Designing a nanobody against the flagellar chaperone FliS

A binder for the flagellar export chaperone FliS from Anaeromicrobium faced a surface of mixed chemistry. The site's helices set leucine, isoleucine and methionine beside acidic and basic side chains, with polar and aromatic loop residues nearby. The problem was to cover the nonpolar patches without stranding a charge away from water or a partner. All structures and outcomes here were computed predictions, and none was measured in an assay.

The target sequence was: MIDNEYYINKISTSNEAGLIAVMYELLIRHMGNCISKIENKEIDYVHVQKCKDILNEFFLITKGNNEISNNIRGLLLYVNKLIDKGYHLKDVNQYKESIKIIHPLYEAWDQLSKCESNDVNRYNGYGMDKMYTHNNFNGKG

The starting nanobody was: DVQLQASGGGSVQAGGSLRLSCVASQNIDDDFYMGWYRQVPGSQRERVALIFEDTTKYAGSVEGRFTISRDNAKNSIYLQMNNLKPEDSAVYYCRAGLWPMYWGQGTQVTVSS

Here is the predicted structure of the unmutated complex.
């Protein structure tokens, strides 16, 4: 079971791409919790909203009016619809489909975080701008 | 966009105490990664104290002397700094969020021997 010590340690040692990867990882965690609530026939008011909050943050920080940015925003809207449908119909398959869509995004950012050079085109391909980096940490946790 | 306002800095003698405050412009919750950082001119900004949900982490140099806390009802985090040393002198910044990182404007802490 992954706990808060895992996340605080991972966040504190992550570069920019790693932080984005953690956002996707938390999104997947909440989607999994939504599935668990449905399977246990429990009401969920927390995890579905957390999923939507993370998706909305990605939507707002996905900038530009080019084909790639528009496709990413479209993907985020589609996942949001799956989350809504899964919640209202109590249908775990909608959440499972959401995870299938999100997991490759998590993997791409996690992989990028392990490279010393951050590819500006890869950031732009996900609608994000490296200039959001305010001051580099020395990276020591 | 989250805006953060830091306050509570000042000058104290070694051994003294200060309490820093940081107020967010939006509702914060337990998933919001927040922390206190400090920077001496000419150096990189370093992590001092972090909070994520109900878990905290401290730099070794401040552990046992500093305490981070959060009051979600006031959209605020705090740093209680006790037994201050001259090497604690720095501009202290609060931070919120994973990506992008949101920073406060900083508050100066000066500890004289």
């Amino acid at each position: 079971m992954i706990d808060n010590e895992y996340y605080i340690n991972k966040i504190s040692t992550s570069n920019e791409a790693g932080l984005i990867a953690v956002m996707y990882e938390l999104l997947i965690r909440h989607m999994g919790n939504c599935i668990s609530k449905i399977e246990n026939k429990e009401i969920d008011y927390v995890h579905v909203q957390k999923c939507k909050d993370i998706l909305n943050e990605f939507f707002l920080i996905t900038k530009g009016n080019n084909e790639i940015s528009n496709n990413i925003r479209g993907l985020l809207l589609y996942v949001n619809k799956l989350i809504d449908k899964g919640y209202h119909l109590k249908d775990v398959n909608q959440y499972k489909e959401s995870i299938k869509i999100i997991h490759p995004l998590y993997e791409a950012w996690d992989q990028l975080s392990k490279c010393e050079s951050n590819d500006v085109n890869r950031y732009n391909g996900y609608g994000m701008d490296k200039m959001y980096t305010h001051n580099n940490f020395n990276g020591k946790g | 966009d989250v805006q953060l306002q830091a306050s509570g800095g000042g000058s104290v003698q070694a051994g003294g105490s200060l309490r820093l405050s940081c107020v967010a412009s939006q509702n914060i919750d337990d998933d919001f990664y927040m922390g206190w950082y400090r920077q001496v001119p000419g150096s990189q900004r370093e992590r001092v104290a972090l909070i994520f949900e109900d878990t905290t982490k401290y730099a070794g140099s401040v552990e046992g002397r500093f305490t981070i806390s959060r009051d979600n009802a006031k959209n605020s985090i705090y740093l209680q700094m006790n037994n201050l040393k001259p090497e604690d002198s720095a501009v202290y910044y609060c931070r919120a969020g994973l990506w992008p990182m949101y920073w406060g404007q900083g508050t100066q802490v000066t500890v004289s021997s």

Numbering ran sequentially along each chain, not by an antibody scheme. Each mutant was made from the incumbent, the best design so far, and compared with it. All substitutions were in the nanobody.

L50F, in CDR2, was predicted to be harmless. Leucine had rested against FliS I8, and phenylalanine did the same, so the larger ring apparently added little. The starting design remained the incumbent.

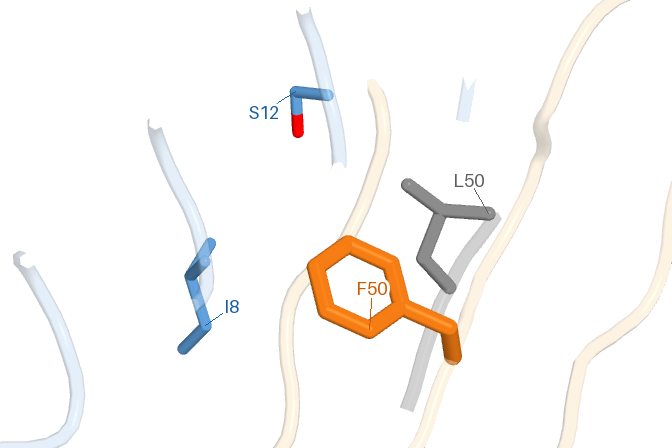
L50F beside FliS I8 and S12, with the old side chain gray, the new one orange and target residues blue. These views use one predicted model apiece and draw its polar contacts as dashes; the discussion ignores those that don't recur across predictions.

F52I in CDR2, together with P100A in CDR3, was predicted to be very harmful. The F52 ring had covered FliS Y7, I8 and L26, while the proline had met FliS I61 and Y132. Both replacements offered less nonpolar surface, but the mutant could not be placed reliably, and neither could be blamed alone.

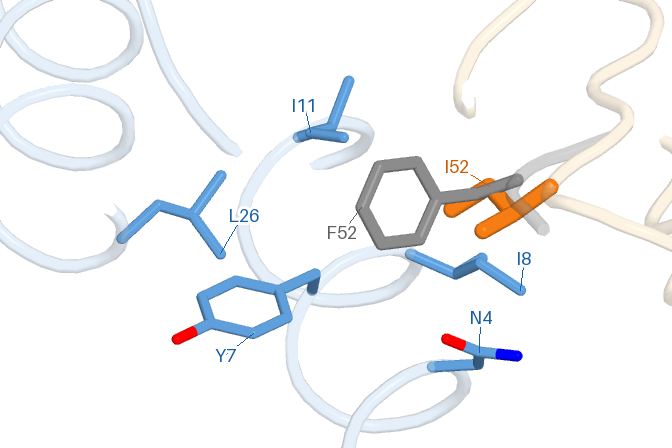
F52I with FliS N4, Y7, I8, I11 and L26.

For Y33M, in CDR1, the predicted effect was neutral. Methionine took over the tyrosine's contact with FliS I11, suggesting that a flexible nonpolar chain could stand in for the ring. It was not kept.

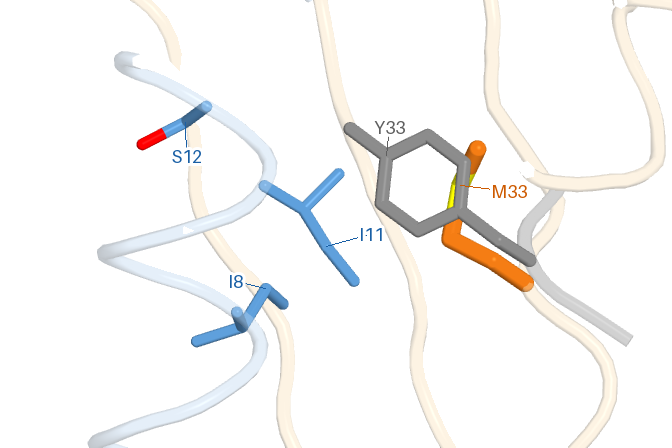
Y33M with FliS I8, I11 and S12.

T55K, in CDR2, was predicted to be helpful. Lysine lay against FliS N4, E5 and I8, as threonine had, and the nanobody's F52 now also reached FliS N4. A positive charge might suit the acidic E5, but no salt bridge appeared, so the contacts did not fully explain the gain. This mutant became the incumbent.

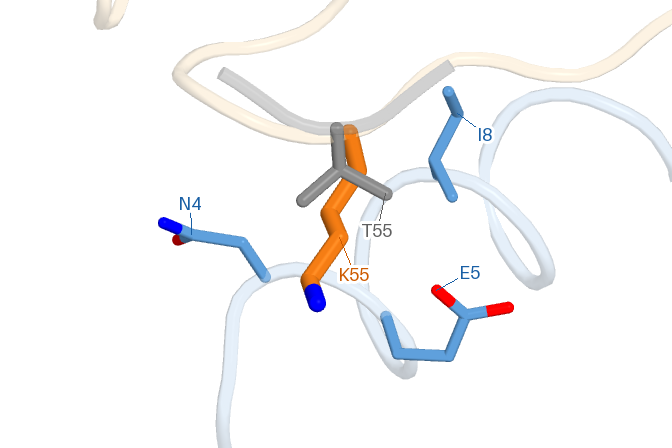
T55K with FliS N4, E5 and I8.

The CDR3 substitution W99Y was predicted to be harmless. Tryptophan had lain on FliS E16, I20 and Y132. Tyrosine kept the first two, exchanged Y132 for I61 and M131, and hydrogen-bonded to the M131 backbone. The trade seemed even, and the incumbent stood.

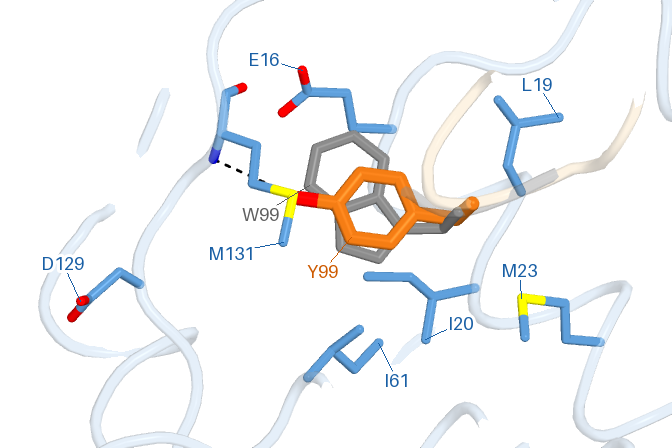
W99Y with FliS E16, L19, I20, M23, I61, D129 and M131.

The predicted effect of E53Q in CDR2 with W99T in CDR3 was strongly negative. The nanobody adopted a different pose, in which glutamine lay on FliS I8 instead of hydrogen-bonding to N4 as glutamate had. Threonine met FliS M23 and E57 in place of the tryptophan's partners. Losing the broad ring was a plausible cost, though it was not isolated.

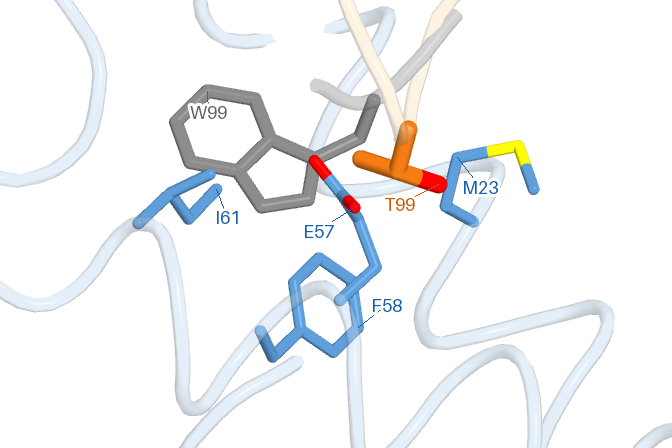
W99T with FliS M23, E57, F58 and I61, the old binder overlaid on the new pose.

Y33T with F52V was predicted to be severely harmful. In the incumbent, Y33 touched FliS I11 and hydrogen-bonded to the G141 backbone, while F52 spanned FliS N4, Y7, I8, I11 and L26. Two short, branched side chains probably could not fill the space of two rings, and no dependable pose emerged.

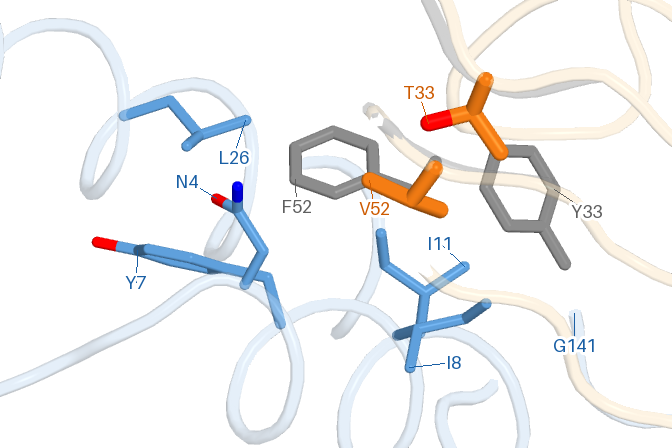
F52V and Y33T, overlaid on the earlier pose, with FliS N4, Y7, I8, I11, L26 and G141.

Pairing Y33F with the CDR2 substitution K57L had a large negative predicted effect. Phenylalanine lacked the tyrosine's hydroxyl, and leucine could not reproduce the lysine's hydrogen bonds to FliS N9 and S12. The placement became uncertain, which suggested that nonpolar bulk alone was insufficient at one or both positions.

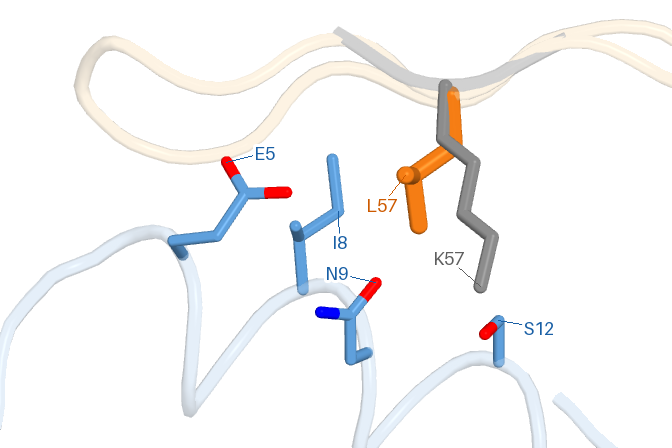
K57L, overlaid on the earlier pose, with FliS E5, I8, N9 and S12.

E53R and T56K, both in CDR2, were together predicted to be very harmful. In an altered pose, arginine traded the glutamate's hydrogen bond to FliS N4 for one to the I2 backbone and leaned on I8. Threonine had only grazed FliS I8, and lysine found no lasting partner. The added positive charge may have disfavored the earlier arrangement.

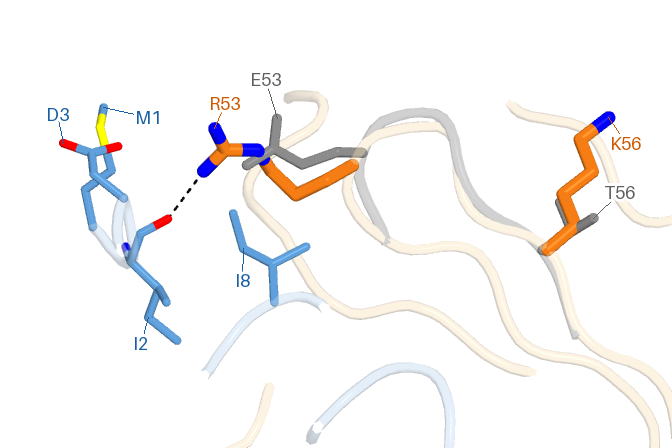
E53R and T56K with FliS M1, I2, D3 and I8, the old binder overlaid on the new pose.

For Y33N with F52W, the predicted effect was sharply negative, and the complex could not be modelled with confidence. Asparagine may have been too short and polar to cover FliS I11 as tyrosine had. Tryptophan may have been too large for the phenylalanine's place among FliS Y7, I8 and L26.

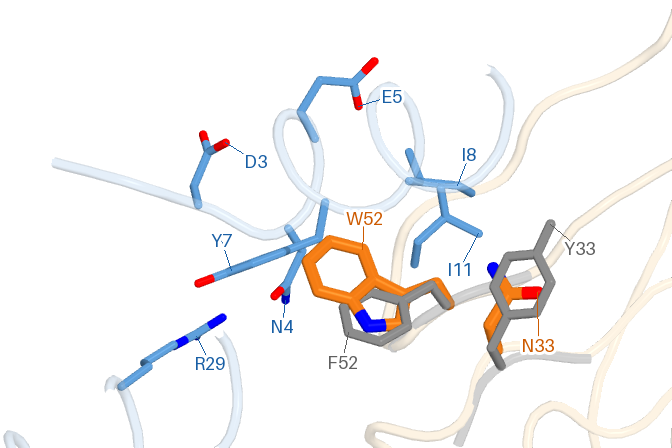
F52W and Y33N, overlaid on the earlier pose, with FliS D3, N4, E5, Y7, I8, I11 and R29.

D29A in CDR1 with P100R in CDR3 was predicted to be helpful. Aspartate gave up a salt bridge to FliS K50, proline gave up FliS I61 and Y132, and neither replacement made a steady contact. The pose shifted, however, bringing the nanobody's F32, Y33 and L50 onto FliS M23, L19 and I11, respectively. The benefit may have come indirectly from this nonpolar packing. Both substitutions joined T55K in the incumbent.

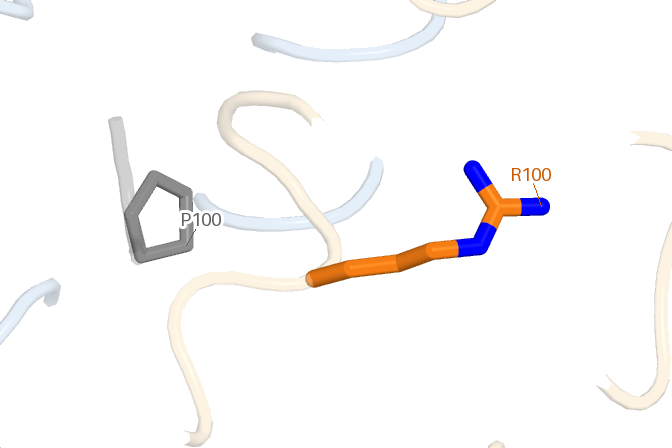
P100R, with the old binder overlaid on the new pose and no target residue close enough to draw.

Y33H with the CDR3 substitution L98Q was predicted to be highly harmful. Y33 had by now covered FliS I11, L19 and M23, and L98 had lain against FliS I20, M23, E57, F58 and I61. More polar side chains probably suited these largely greasy surroundings poorly, and no reliable pose was found.

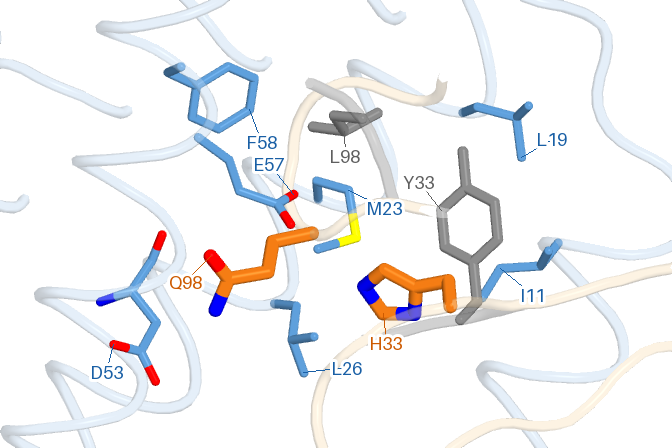
L98Q and Y33H, overlaid on the earlier pose, with FliS I11, L19, M23, L26, D53, E57 and F58.

The predicted effect of D54H in CDR2 with W99Y was negative. Histidine lost the aspartate's hydrogen bond to FliS N4 and found no replacement. Tyrosine merely brushed FliS I61, whereas tryptophan had rested on E57. Since W99Y alone had been harmless, D54H was the likelier cause, although the background had changed since then.

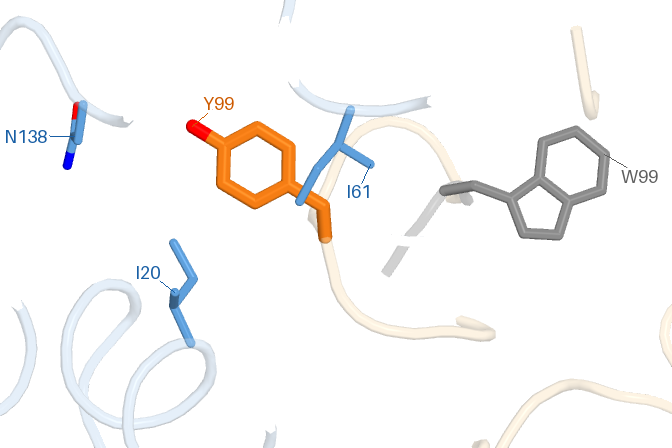
W99Y with FliS I20, I61 and N138, the old binder overlaid on the new pose.

K55A with W99Y was predicted to be helpful. Alanine kept only FliS N4 of the lysine's three partners, but the pose shifted. Where tryptophan had met just FliS E57, tyrosine lay against L19, I20, M23, E57 and I61, and its backbone hydrogen-bonded to E57. The nanobody's D31 also gained a hydrogen bond to FliS H30. The smaller residue at 55 may have let the ring settle in, but credit belonged to the pair. Both were carried into the incumbent, alongside D29A and P100R.

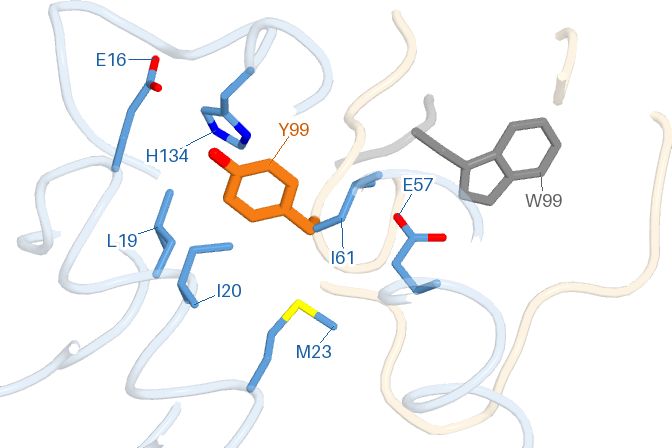
W99Y with FliS E16, L19, I20, M23, E57, I61 and H134, the old binder overlaid on the new pose.

F52H with the CDR3 substitution M101S was predicted to be harmful. Histidine retained FliS Y7, I8 and I11 but lost N4 and L26, perhaps because its ring was smaller and more polar. Serine only skimmed FliS H134, without the backbone hydrogen bond that methionine had made to N135. Either loss could have mattered.

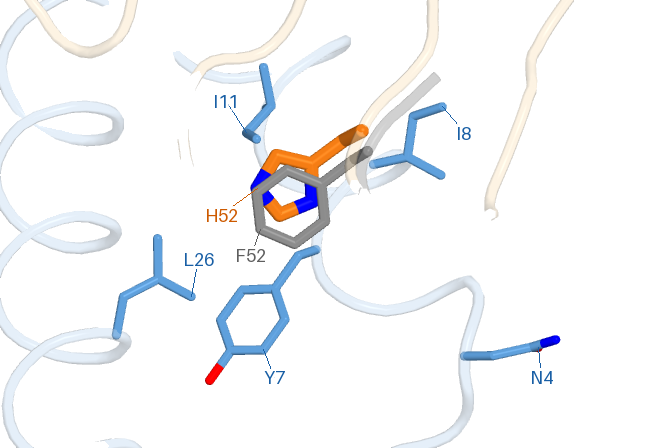
F52H with FliS N4, Y7, I8, I11 and L26.

Y33N with T56Y had a strongly negative predicted effect. Asparagine kept FliS I11 but lost the tyrosine's reach to S12 and G141, while position 56 scarcely met FliS I8 before or after. The nanobody's D31 also lost its bond to FliS H30. The contacts pointed toward position 33 without proving it responsible.

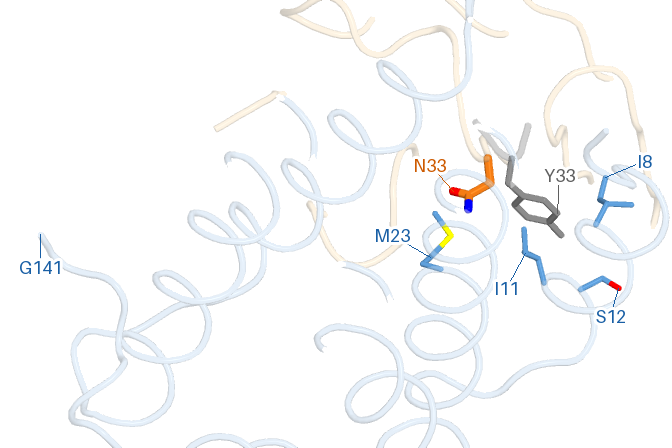
Y33N with FliS I8, I11, S12, M23 and G141.

T56N with Y99N was predicted to be very harmful. Position 56 again stayed at the fringe of FliS I8, but asparagine at 99 gave up the ring's broad packing and only grazed FliS I61. The shifted pose also put the nanobody's D31 near the like-charged FliS E57. Uncovering the nonpolar patch was a likely cost.

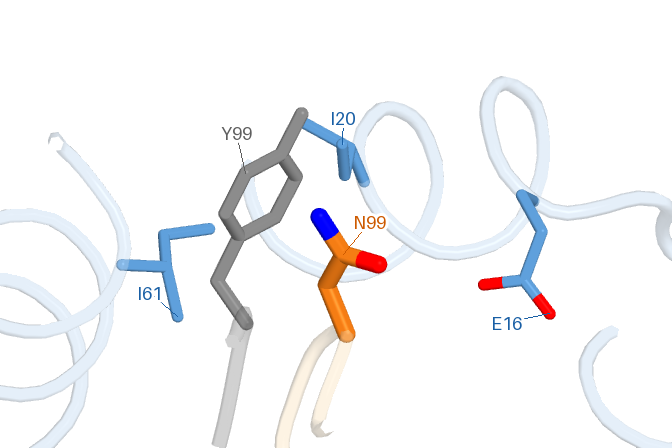
Y99N with FliS E16, I20 and I61, the old binder overlaid on the new pose.

For F52G with L98Y, the predicted effect was severely negative, and no trustworthy pose remained. Glycine removed the ring that had covered FliS Y7, I8, I11 and L26. Tyrosine added bulk where leucine had fitted against FliS D53 and E57, so a cavity, crowding or both may have been responsible.

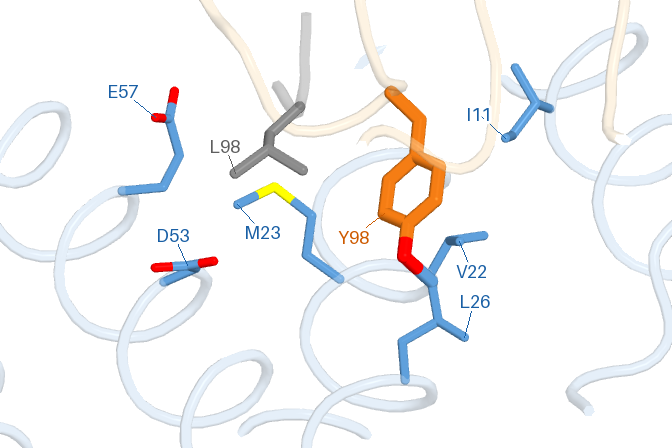
L98Y with FliS I11, V22, M23, L26, D53 and E57.

The best design overall carried D29A, T55A, W99Y and P100R. It was predicted to be far better than the start, with a confidently modelled interface. In this final model, A29 touched FliS D53, while R100 formed a salt bridge with FliS E57 and lay along L60, I61 and Y132.

Its sequence was: DVQLQASGGGSVQAGGSLRLSCVASQNIADDFYMGWYRQVPGSQRERVALIFEDATKYAGSVEGRFTISRDNAKNSIYLQMNNLKPEDSAVYYCRAGLYRMYWGQGTQVTVSS

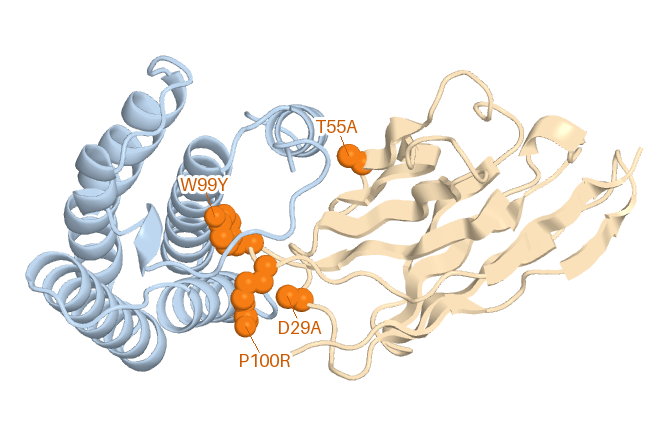
The final complex, with FliS pale blue, the nanobody pale orange and side chains that differ from the start as orange spheres.

The predictions favored two aromatic anchors on the nanobody: F52 over FliS Y7, I8, I11 and L26, and a ring at 99, finally tyrosine, over FliS L19, I20, M23 and I61. Position 33 suited a sizeable side chain on FliS I11, with methionine tolerated in place of tyrosine. Leucine was favored at 98, and the framework's Y37 and W103 covered FliS F137. Around this core, the models favored hydrogen bonds from the nanobody's D31, D54 and K57 to FliS H30, N4 and N9, respectively, with alanine at 29 and 55 and arginine at 100. They argued against replacing F52, putting short polar residues at 33 or 99, or changing the charge at 53, although every such warning came from paired substitutions.